Interviewer: The target is a DNA-binding MarR family transcriptional regulator from Mycobacteriales, with this sequence: MSKEISDELAAWPTGRLLSVAARKLEHAWERILDERGLTHAGLVALHCVARGAQYQREIAKQCRVTDQTMSRTVERLSQLGYITKSRDAHDARRSTIKITDGGYRIYRELHALERDDPRLVAGLPEHGELRRLLLQLLAHLDTLTTGEAGAAQIR

The starting minibinder is: SDALVFLIAFRRTRSGRMSLSEALEYIRRAFGDPDSPVAIGIAAVIVLGFGDDDDDDLKEEYQRKLDENEDAQSFYFRFLYLFFLLAEEDDQ

Predicted structure:
Amino acid sequence: MSKEISDELAAWPTGRLLSVAARKLEHAWERILDERGLTHAGLVALHCVARGAQYQREIAKQCRVTDQTMSRTVERLSQLGYITKSRDAHDARRSTIKITDGGYRIYRELHALERDDPRLVAGLPEHGELRRLLLQLLAHLDTLTTGEAGAAQIR
Amino acid sequence: SDALVFLIAFRRTRSGRMSLSEALEYIRRAFGDPDSPVAIGIAAVIVLGFGDDDDDDLKEEYQRKLDENEDAQSFYFRFLYLFFLLAEEDDQ
Repeated sequence: MSKEISDELAAWPTGRLLSVAARKLEHAWERILDERGLTHAGLVALHCVARGAQYQREIAKQCRVTDQTMSRTVERLSQLGYITKSRDAHDARRSTIKITDGGYRIYRELHALERDDPRLVAGLPEHGELRRLLLQLLAHLDTLTTGEAGAAQIR
Repeated sequence: SDALVFLIAFRRTRSGRMSLSEALEYIRRAFGDPDSPVAIGIAAVIVLGFGDDDDDDLKEEYQRKLDENEDAQSFYFRFLYLFFLLAEEDDQ
């Protein structure tokens, strides 16, 4: 980042800085997913299978999308080796989906990376203090948007 | 930020502090354009995640909006993942 751009950012209101930082974190997370061949749809589908979904229709239902929409995501996960599809023993019209050892390892790795990868907030030594201030900000903004019906503050 | 708008809409709709229509109006004001992909994606998570049997017309509307717009689908799945994580925390 050039010195000229850095000086301009220093003059911005805090809320605008927060929006820029949030966008940069989202892009960094998307790169982490992309390095593993995943989109957000892929991550959600992998989550559903890791939690026990065995059929594409179940995944689509949990995600509230059409089976056609989920079909591309499921096929991609199979191509990547994160899940397997096999013919259902009771209903030849559908396939049973199972997470592979590699798929489960990637799924667990992504949870750890979201917390610990230095390309994200874990690279900031003060991220614990940042977290505390963000929670305070969320609470503050929540009280301003309620219209103040006399509800207790907090938490 | 987009995540902040989602979190406020999620928490207030789950707690009953906002109706679906109030959450949609909040999202509209936050983004200025209710037809932007990010606004559609966040709104679809709230409507499809919290809507009941009385909201079927609204759910169908958001299903169509997602089917018509791949960018909105991308935002939808991004915030749907957060929705699942937040719902699982409450089940703890």

Designer: All structures here are computed, so every effect on binding is a prediction rather than a measurement.

Interviewer: What does R78K/Y81W do to the starting binder?

Designer: Predicted affinity is higher. Both positions lie in binder helix 5. R78 forms salt bridges with target E26 and E30, while lysine keeps only the E26 bridge. Tryptophan at 81 gives up the tyrosine's hydrogen bond to target H111, but stays against L43 and H47 and reaches Y107. The larger ring may fill this site better, though neither substitution is tested alone. This variant becomes the template, the design on which further substitutions are made.

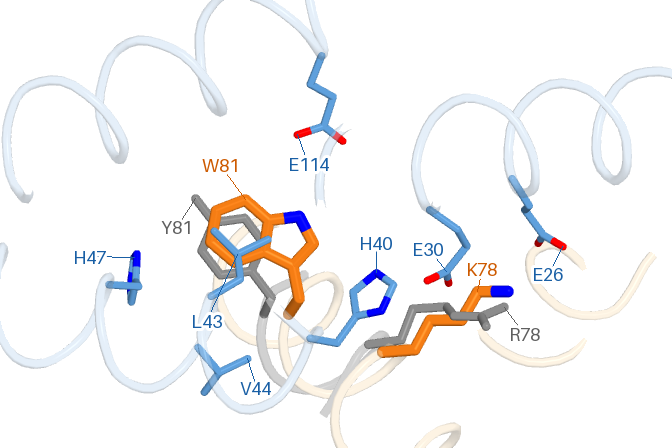
R78K/Y81W near target E26, E30, L43 and H47, with old side chains gray, new ones orange and target residues blue. Throughout, dashed lines are the polar contacts of just the one model drawn; the discussion ignores those that don't recur across predictions.

Interviewer: How does L48W/W81L compare with that template?

Designer: It is predicted to weaken binding greatly. Leucine at 81 still touches target L43 and H47 but no longer reaches Y107. In binder helix 3, W48 trades a backbone hydrogen bond with target R64 for a bond to the backbone of Q62. Losing the broad ring at 81 is a plausible cause, although the bulk at 48 could also contribute.

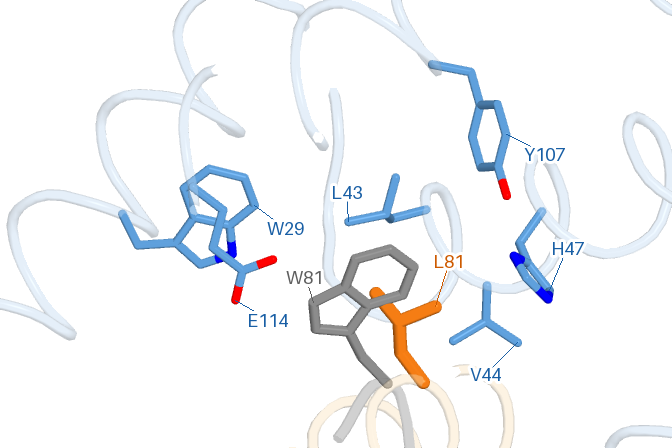
W81L beside target L43, H47 and Y107.

Interviewer: What about K78N/L85V?

Designer: The predicted effect is negative. Asparagine at 78 hydrogen bonds to target H40 but cannot keep the salt bridge with E26. Further along helix 5, L85 only grazes target E114, whereas valine meets H47 and H111. These new contacts apparently do not make up for the lost charge pair.

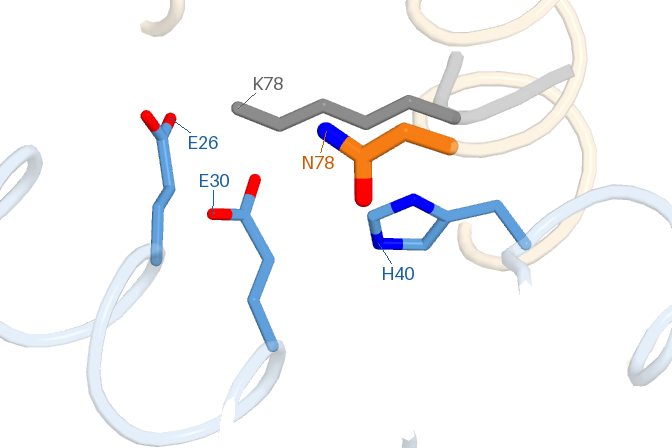
K78N with target E26, E30 and H40.

Interviewer: And F77L/W81T?

Designer: Predicted affinity is much lower, and the binder cannot be placed reliably on the target. In the template, F77 sits among target H40, A41, V44, C63, V65 and M70, a largely hydrophobic pocket. Shrinking both aromatic residues probably removes much of the packing that anchors helix 5.

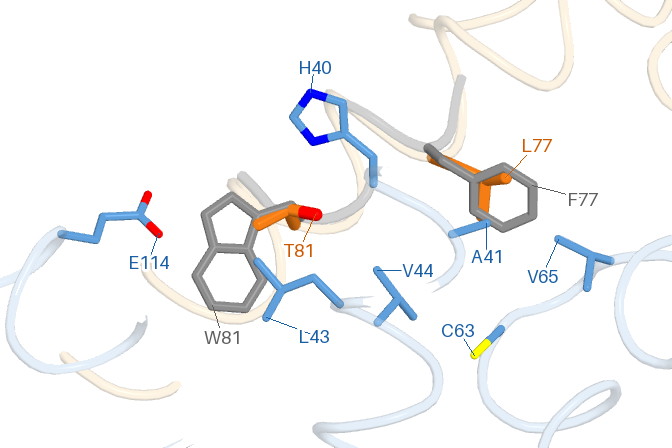
F77L/W81T among target H40, L43, V44 and V65.

Interviewer: What happens with R17V/L48D?

Designer: This pair is expected to reduce affinity. R17, in a binder loop, only brushes target D142 and T146, and valine makes no lasting contact. D48 gains a salt bridge with target R64 but loses the backbone hydrogen bond to it. Binder F77 also loses target M70, and binder K78 fits less closely against target E26, so the new charge pair may come at the expense of the surrounding fit.

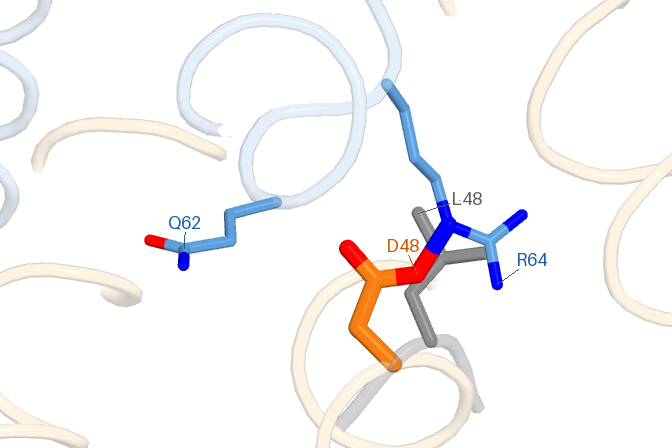
L48D near target Q62 and R64, with the old binder overlaid on the new pose.

Interviewer: How does F77Y/L80K fare?

Designer: It is predicted to impair binding severely, with no dependable model of the complex. In the template, L80 rests against target V44 and C63, which also line the pocket for binder F77. Bringing a hydroxyl and a charge into this nonpolar patch probably costs too much in lost hydration, but their effects cannot be separated.

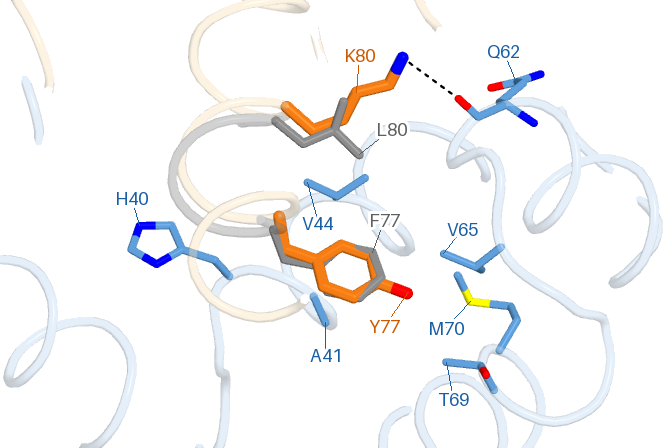
F77Y/L80K with target V44, Q62, V65 and M70.

Interviewer: What is the prediction for R11Q/F77R?

Designer: The predicted effect is strongly negative, and again no reliable binding arrangement emerges. R11, in binder helix 1, has only a marginal contact with target D142, so suspicion falls on position 77. There, a flexible, charged arginine seems a poor match for the pocket that holds phenylalanine.

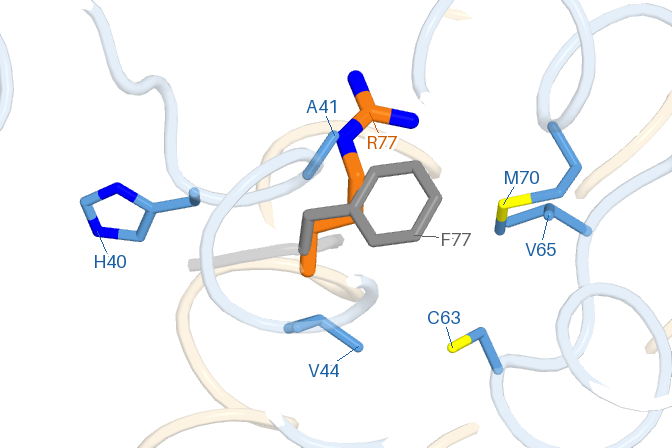
F77R among target H40, A41, V44, C63, V65 and M70.

Interviewer: What about R12M/L48D?

Designer: Predicted affinity is lower. In helix 1, R12 lies against target D142, while methionine meets I154 instead. D48 again swaps the backbone hydrogen bond with target R64 for a salt bridge. Meanwhile, binder Y76, F77 and F84 lose contact with target V65, M70 and V44, respectively. Both L48D variants loosen helix 5 contacts, which suggests that the aspartate is responsible.

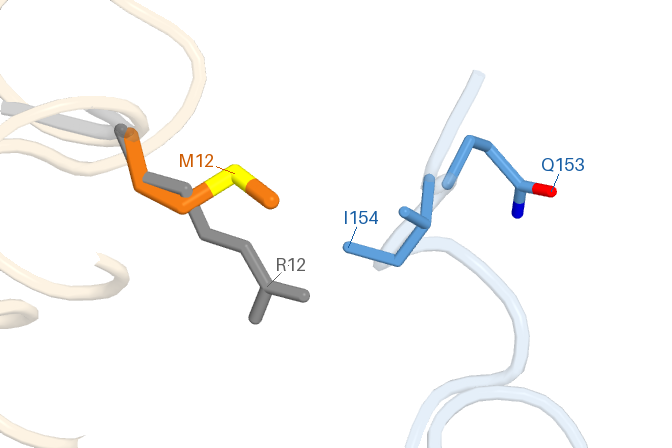
R12M near target Q153 and I154, with the old binder overlaid on the new pose.

Interviewer: And R11L/K78F?

Designer: That variant is expected to reduce affinity sharply. Leucine at 11 has no persistent target partner. Phenylalanine at 78 still lies against target E26 and H40, but the salt bridge is gone, and a new hydrogen bond from binder W81 to target E114 does not rescue the variant. Together with K78N, this suggests that the acidic patch favors a positive charge.

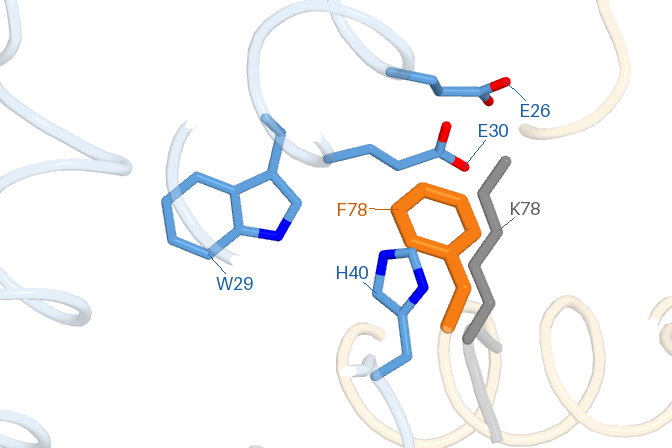
K78F beside target E26, W29, E30 and H40.

Interviewer: What does E25D/G49F do?

Designer: It is predicted to strengthen binding. G49, in helix 3, hardly reaches target R64, whereas phenylalanine settles against both C63 and R64. Elsewhere, binder E88 gains contact with target H111 and a salt bridge with R115, while binder K78 loses some packing against target E26. Position 25, in helix 2, has no stable target contact before or after, so the added ring is the likelier cause. Both substitutions enter the template.

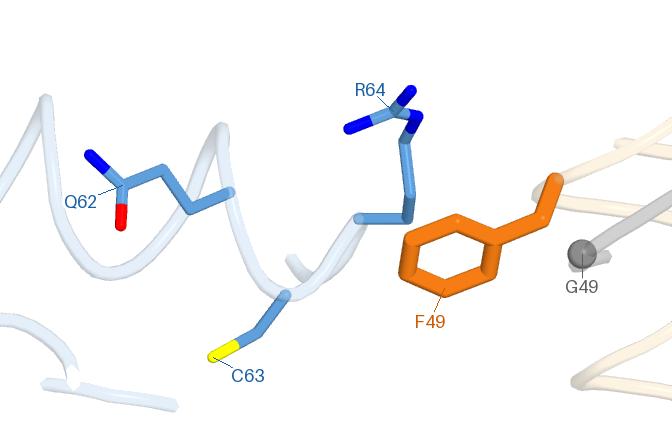
G49F with target Q62, C63 and R64.

Interviewer: How does Q73L/D90E compare with this template?

Designer: Predicted affinity is about the same. Both positions are in helix 5. Leucine at 73 makes fuller contact with target T69 than glutamine does, while neither acid at 90 engages the target. The extra contact brings no clear benefit, so the template stays.

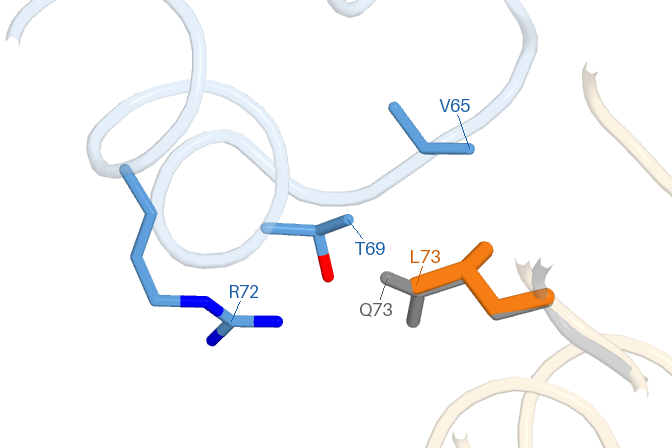
Q73L near target V65, T69 and R72.

Interviewer: What about L20I/F31L?

Designer: The predicted effect is neutral. These helix 2 positions make no sustained contact with the target in either form, and both remain hydrophobic, which may be why the substitutions are tolerated. Neither is kept.

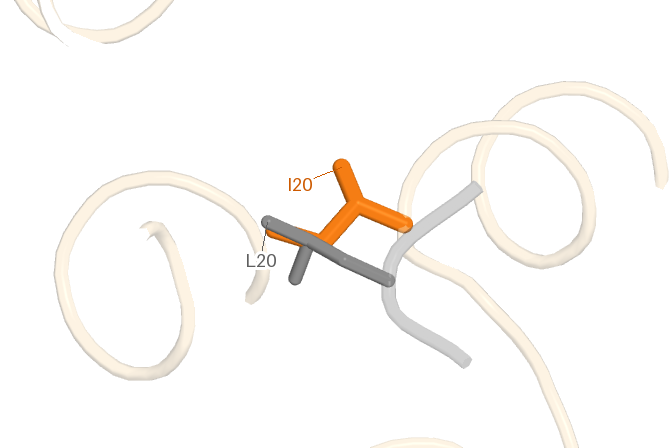
L20I, with no target residue close enough to be drawn.

Interviewer: And F49Y/Q73L?

Designer: Binding is expected to stay essentially unchanged. Tyrosine preserves the ring's contacts with target C63 and R64 and adds a hydrogen bond to the backbone of Q62, while binder L73 again meets target T69. The new bond may only repay the hydroxyl's lost bonds to water. The template retains F49 and Q73.

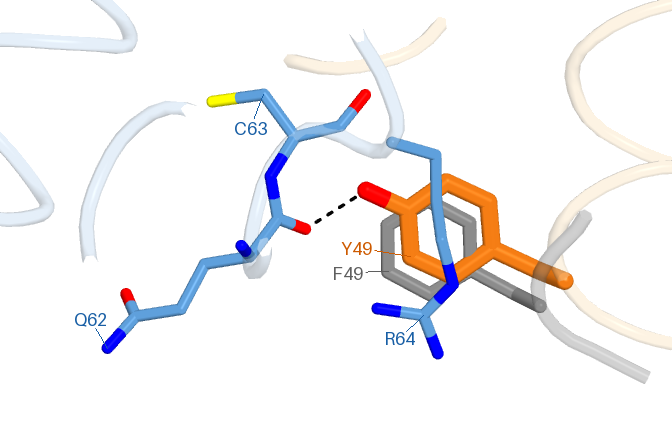
F49Y beside target Q62, C63 and R64.

Interviewer: What happens with L48N/F49D?

Designer: Predicted affinity is far lower. N48 still touches target R64, but aspartate at 49 loses the ring's hold on C63 and R64. Binder Q63 also loses its hydrogen bond to the target R64 backbone, and binder W81 and E88 part from target E114 and R115, respectively. This fits the idea that a ring at 49 helps seat the wider interface.

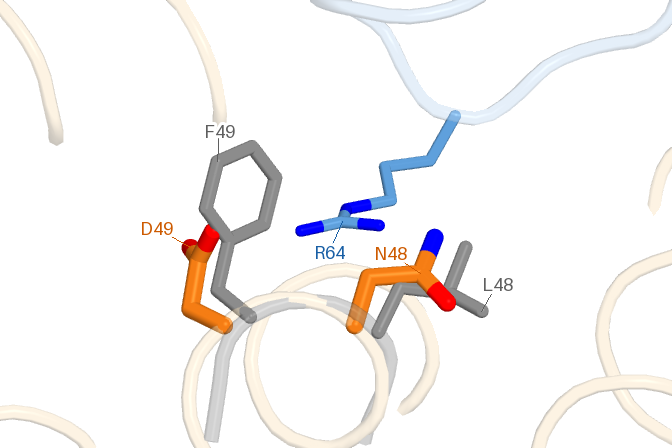
L48N/F49D near target R64, with the old binder overlaid on the new pose.

Interviewer: How does Q63F/L80K fare?

Designer: It is predicted to weaken binding substantially. In binder helix 4, phenylalanine at 63 lies against target R64 and V65 but cannot make glutamine's hydrogen bond to the R64 backbone. K80 bonds to the backbone of target Q62, yet brings a charge near V44 and C63. Binder helix 1 gains contacts, while W81 loses target E114 and E88 loses target H111. Either the missing bond or the charge could be costly.

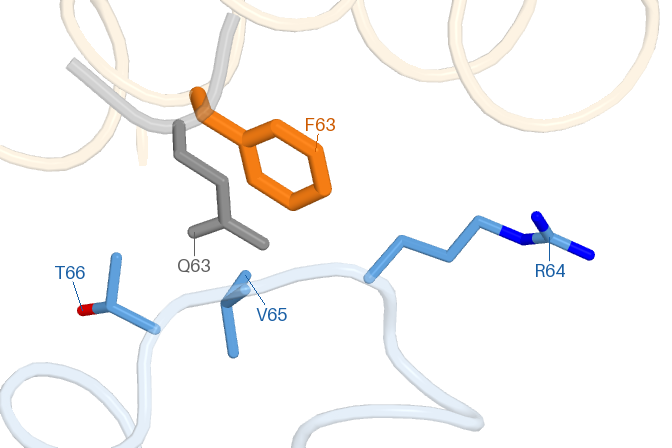
Binder Q63F with target R64, V65 and T66.

Interviewer: What is expected of F49E/Y76W?

Designer: The predicted effect is large and negative. Glutamate at 49 forms a salt bridge with target R64 in place of the ring's packing. In helix 5, W76 keeps a hydrogen bond to the backbone of target C63 but moves from V65 onto C63 and R64. Binder L80, W81 and E88 all lose some contact. Pairing an acid with target R64 again seems a poor trade, though the bulkier W76 may share the blame.

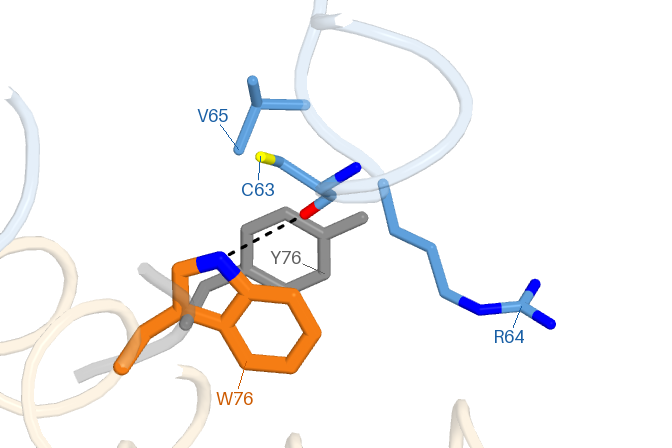
Y76W beside target C63, R64 and V65.

Interviewer: What about F77I/Q92D?

Designer: It is predicted to impair binding greatly. Isoleucine at 77 keeps target H40 and A41 but loses V44, C63, V65 and M70. The binder shifts, and its E88 loses the salt bridge with target R115. Binder Q92, at the chain's end, only skims that arginine, and aspartate has no lasting contact. Position 77 is the likelier cause, suggesting that the pocket needs the ring's shape as well as hydrophobicity.

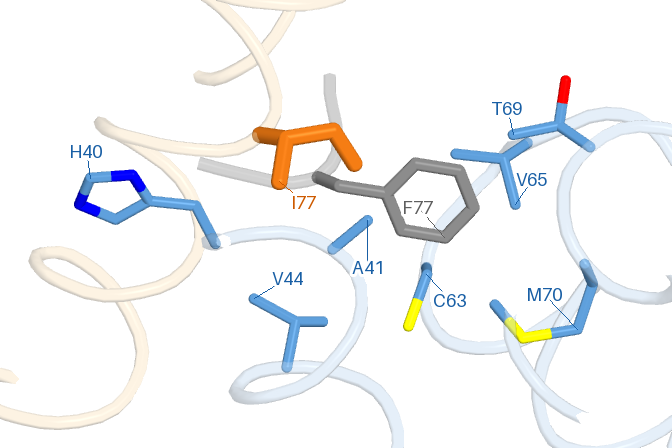
F77I among target H40, A41, V44, C63, V65 and M70.

Interviewer: And L48F/E88D?

Designer: This variant is expected to reduce affinity. In helix 5, the shorter aspartate keeps the salt bridge with target R51 and the hydrogen bond to H111, but loses the R115 bridge and the packing against H111. F48 touches target R64 as leucine does, yet binder Q63 loses its bond to that residue's backbone. Either loss could matter, despite a new contact between binder L85 and target R115.

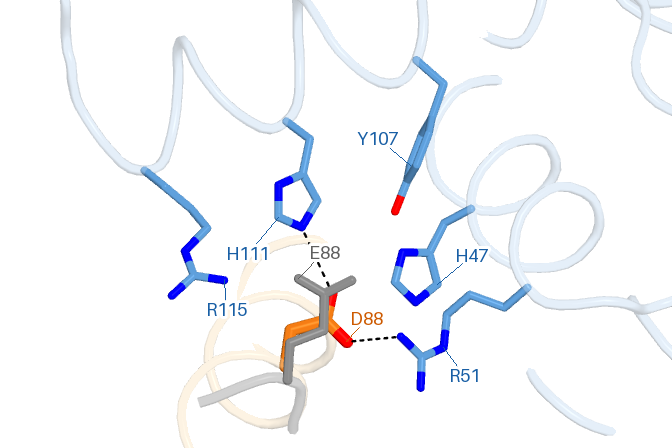
E88D with target R51, H111 and R115.

Interviewer: Which design is best overall?

Designer: The template carrying E25D/G49F/R78K/Y81W, whose predicted affinity is much higher than that of the starting binder and whose interface is modeled with confidence. Its sequence is: SDALVFLIAFRRTRSGRMSLSEALDYIRRAFGDPDSPVAIGIAAVIVLFFGDDDDDDLKEEYQRKLDENEDAQSFYFKFLWLFFLLAEEDDQ

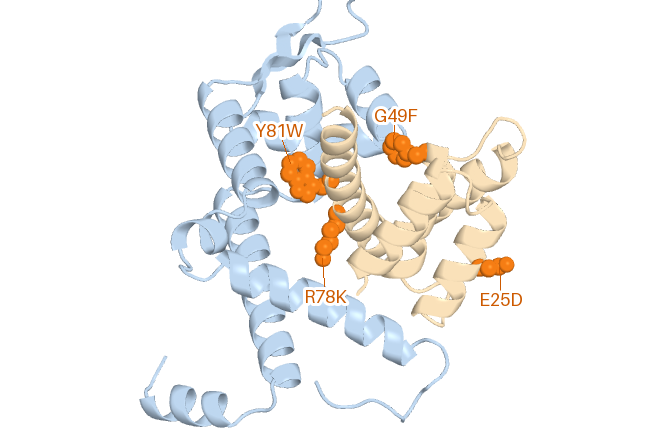
The final complex, with the target pale blue, the binder pale orange and the side chains of E25D/G49F/R78K/Y81W as orange spheres.

Interviewer: What does this target want from a binder?

Designer: The predictions favor a hydrophobic face on binder helix 5, although the paired substitutions make each position's role an inference. Phenylalanine suits position 77, in the pocket around target V44, V65 and M70, and tryptophan suits 81, spanning target L43, H47 and Y107. Binder L80, F84 and L85 extend that face. Charges flank it: a positive residue at 78 for target E26, and a glutamate at 88, long enough to reach both target R51 and R115.

Around target C63 and R64, the predictions favor leucine at binder position 48, phenylalanine or tyrosine at 49, and hydrogen bonds from binder Q63 and Y76 to the target backbone. They argue against smaller or more polar side chains at 77 and 81, lysine at 80, a neutral residue at 78, and acids at 48 or 49, even when those acids form a salt bridge with target R64.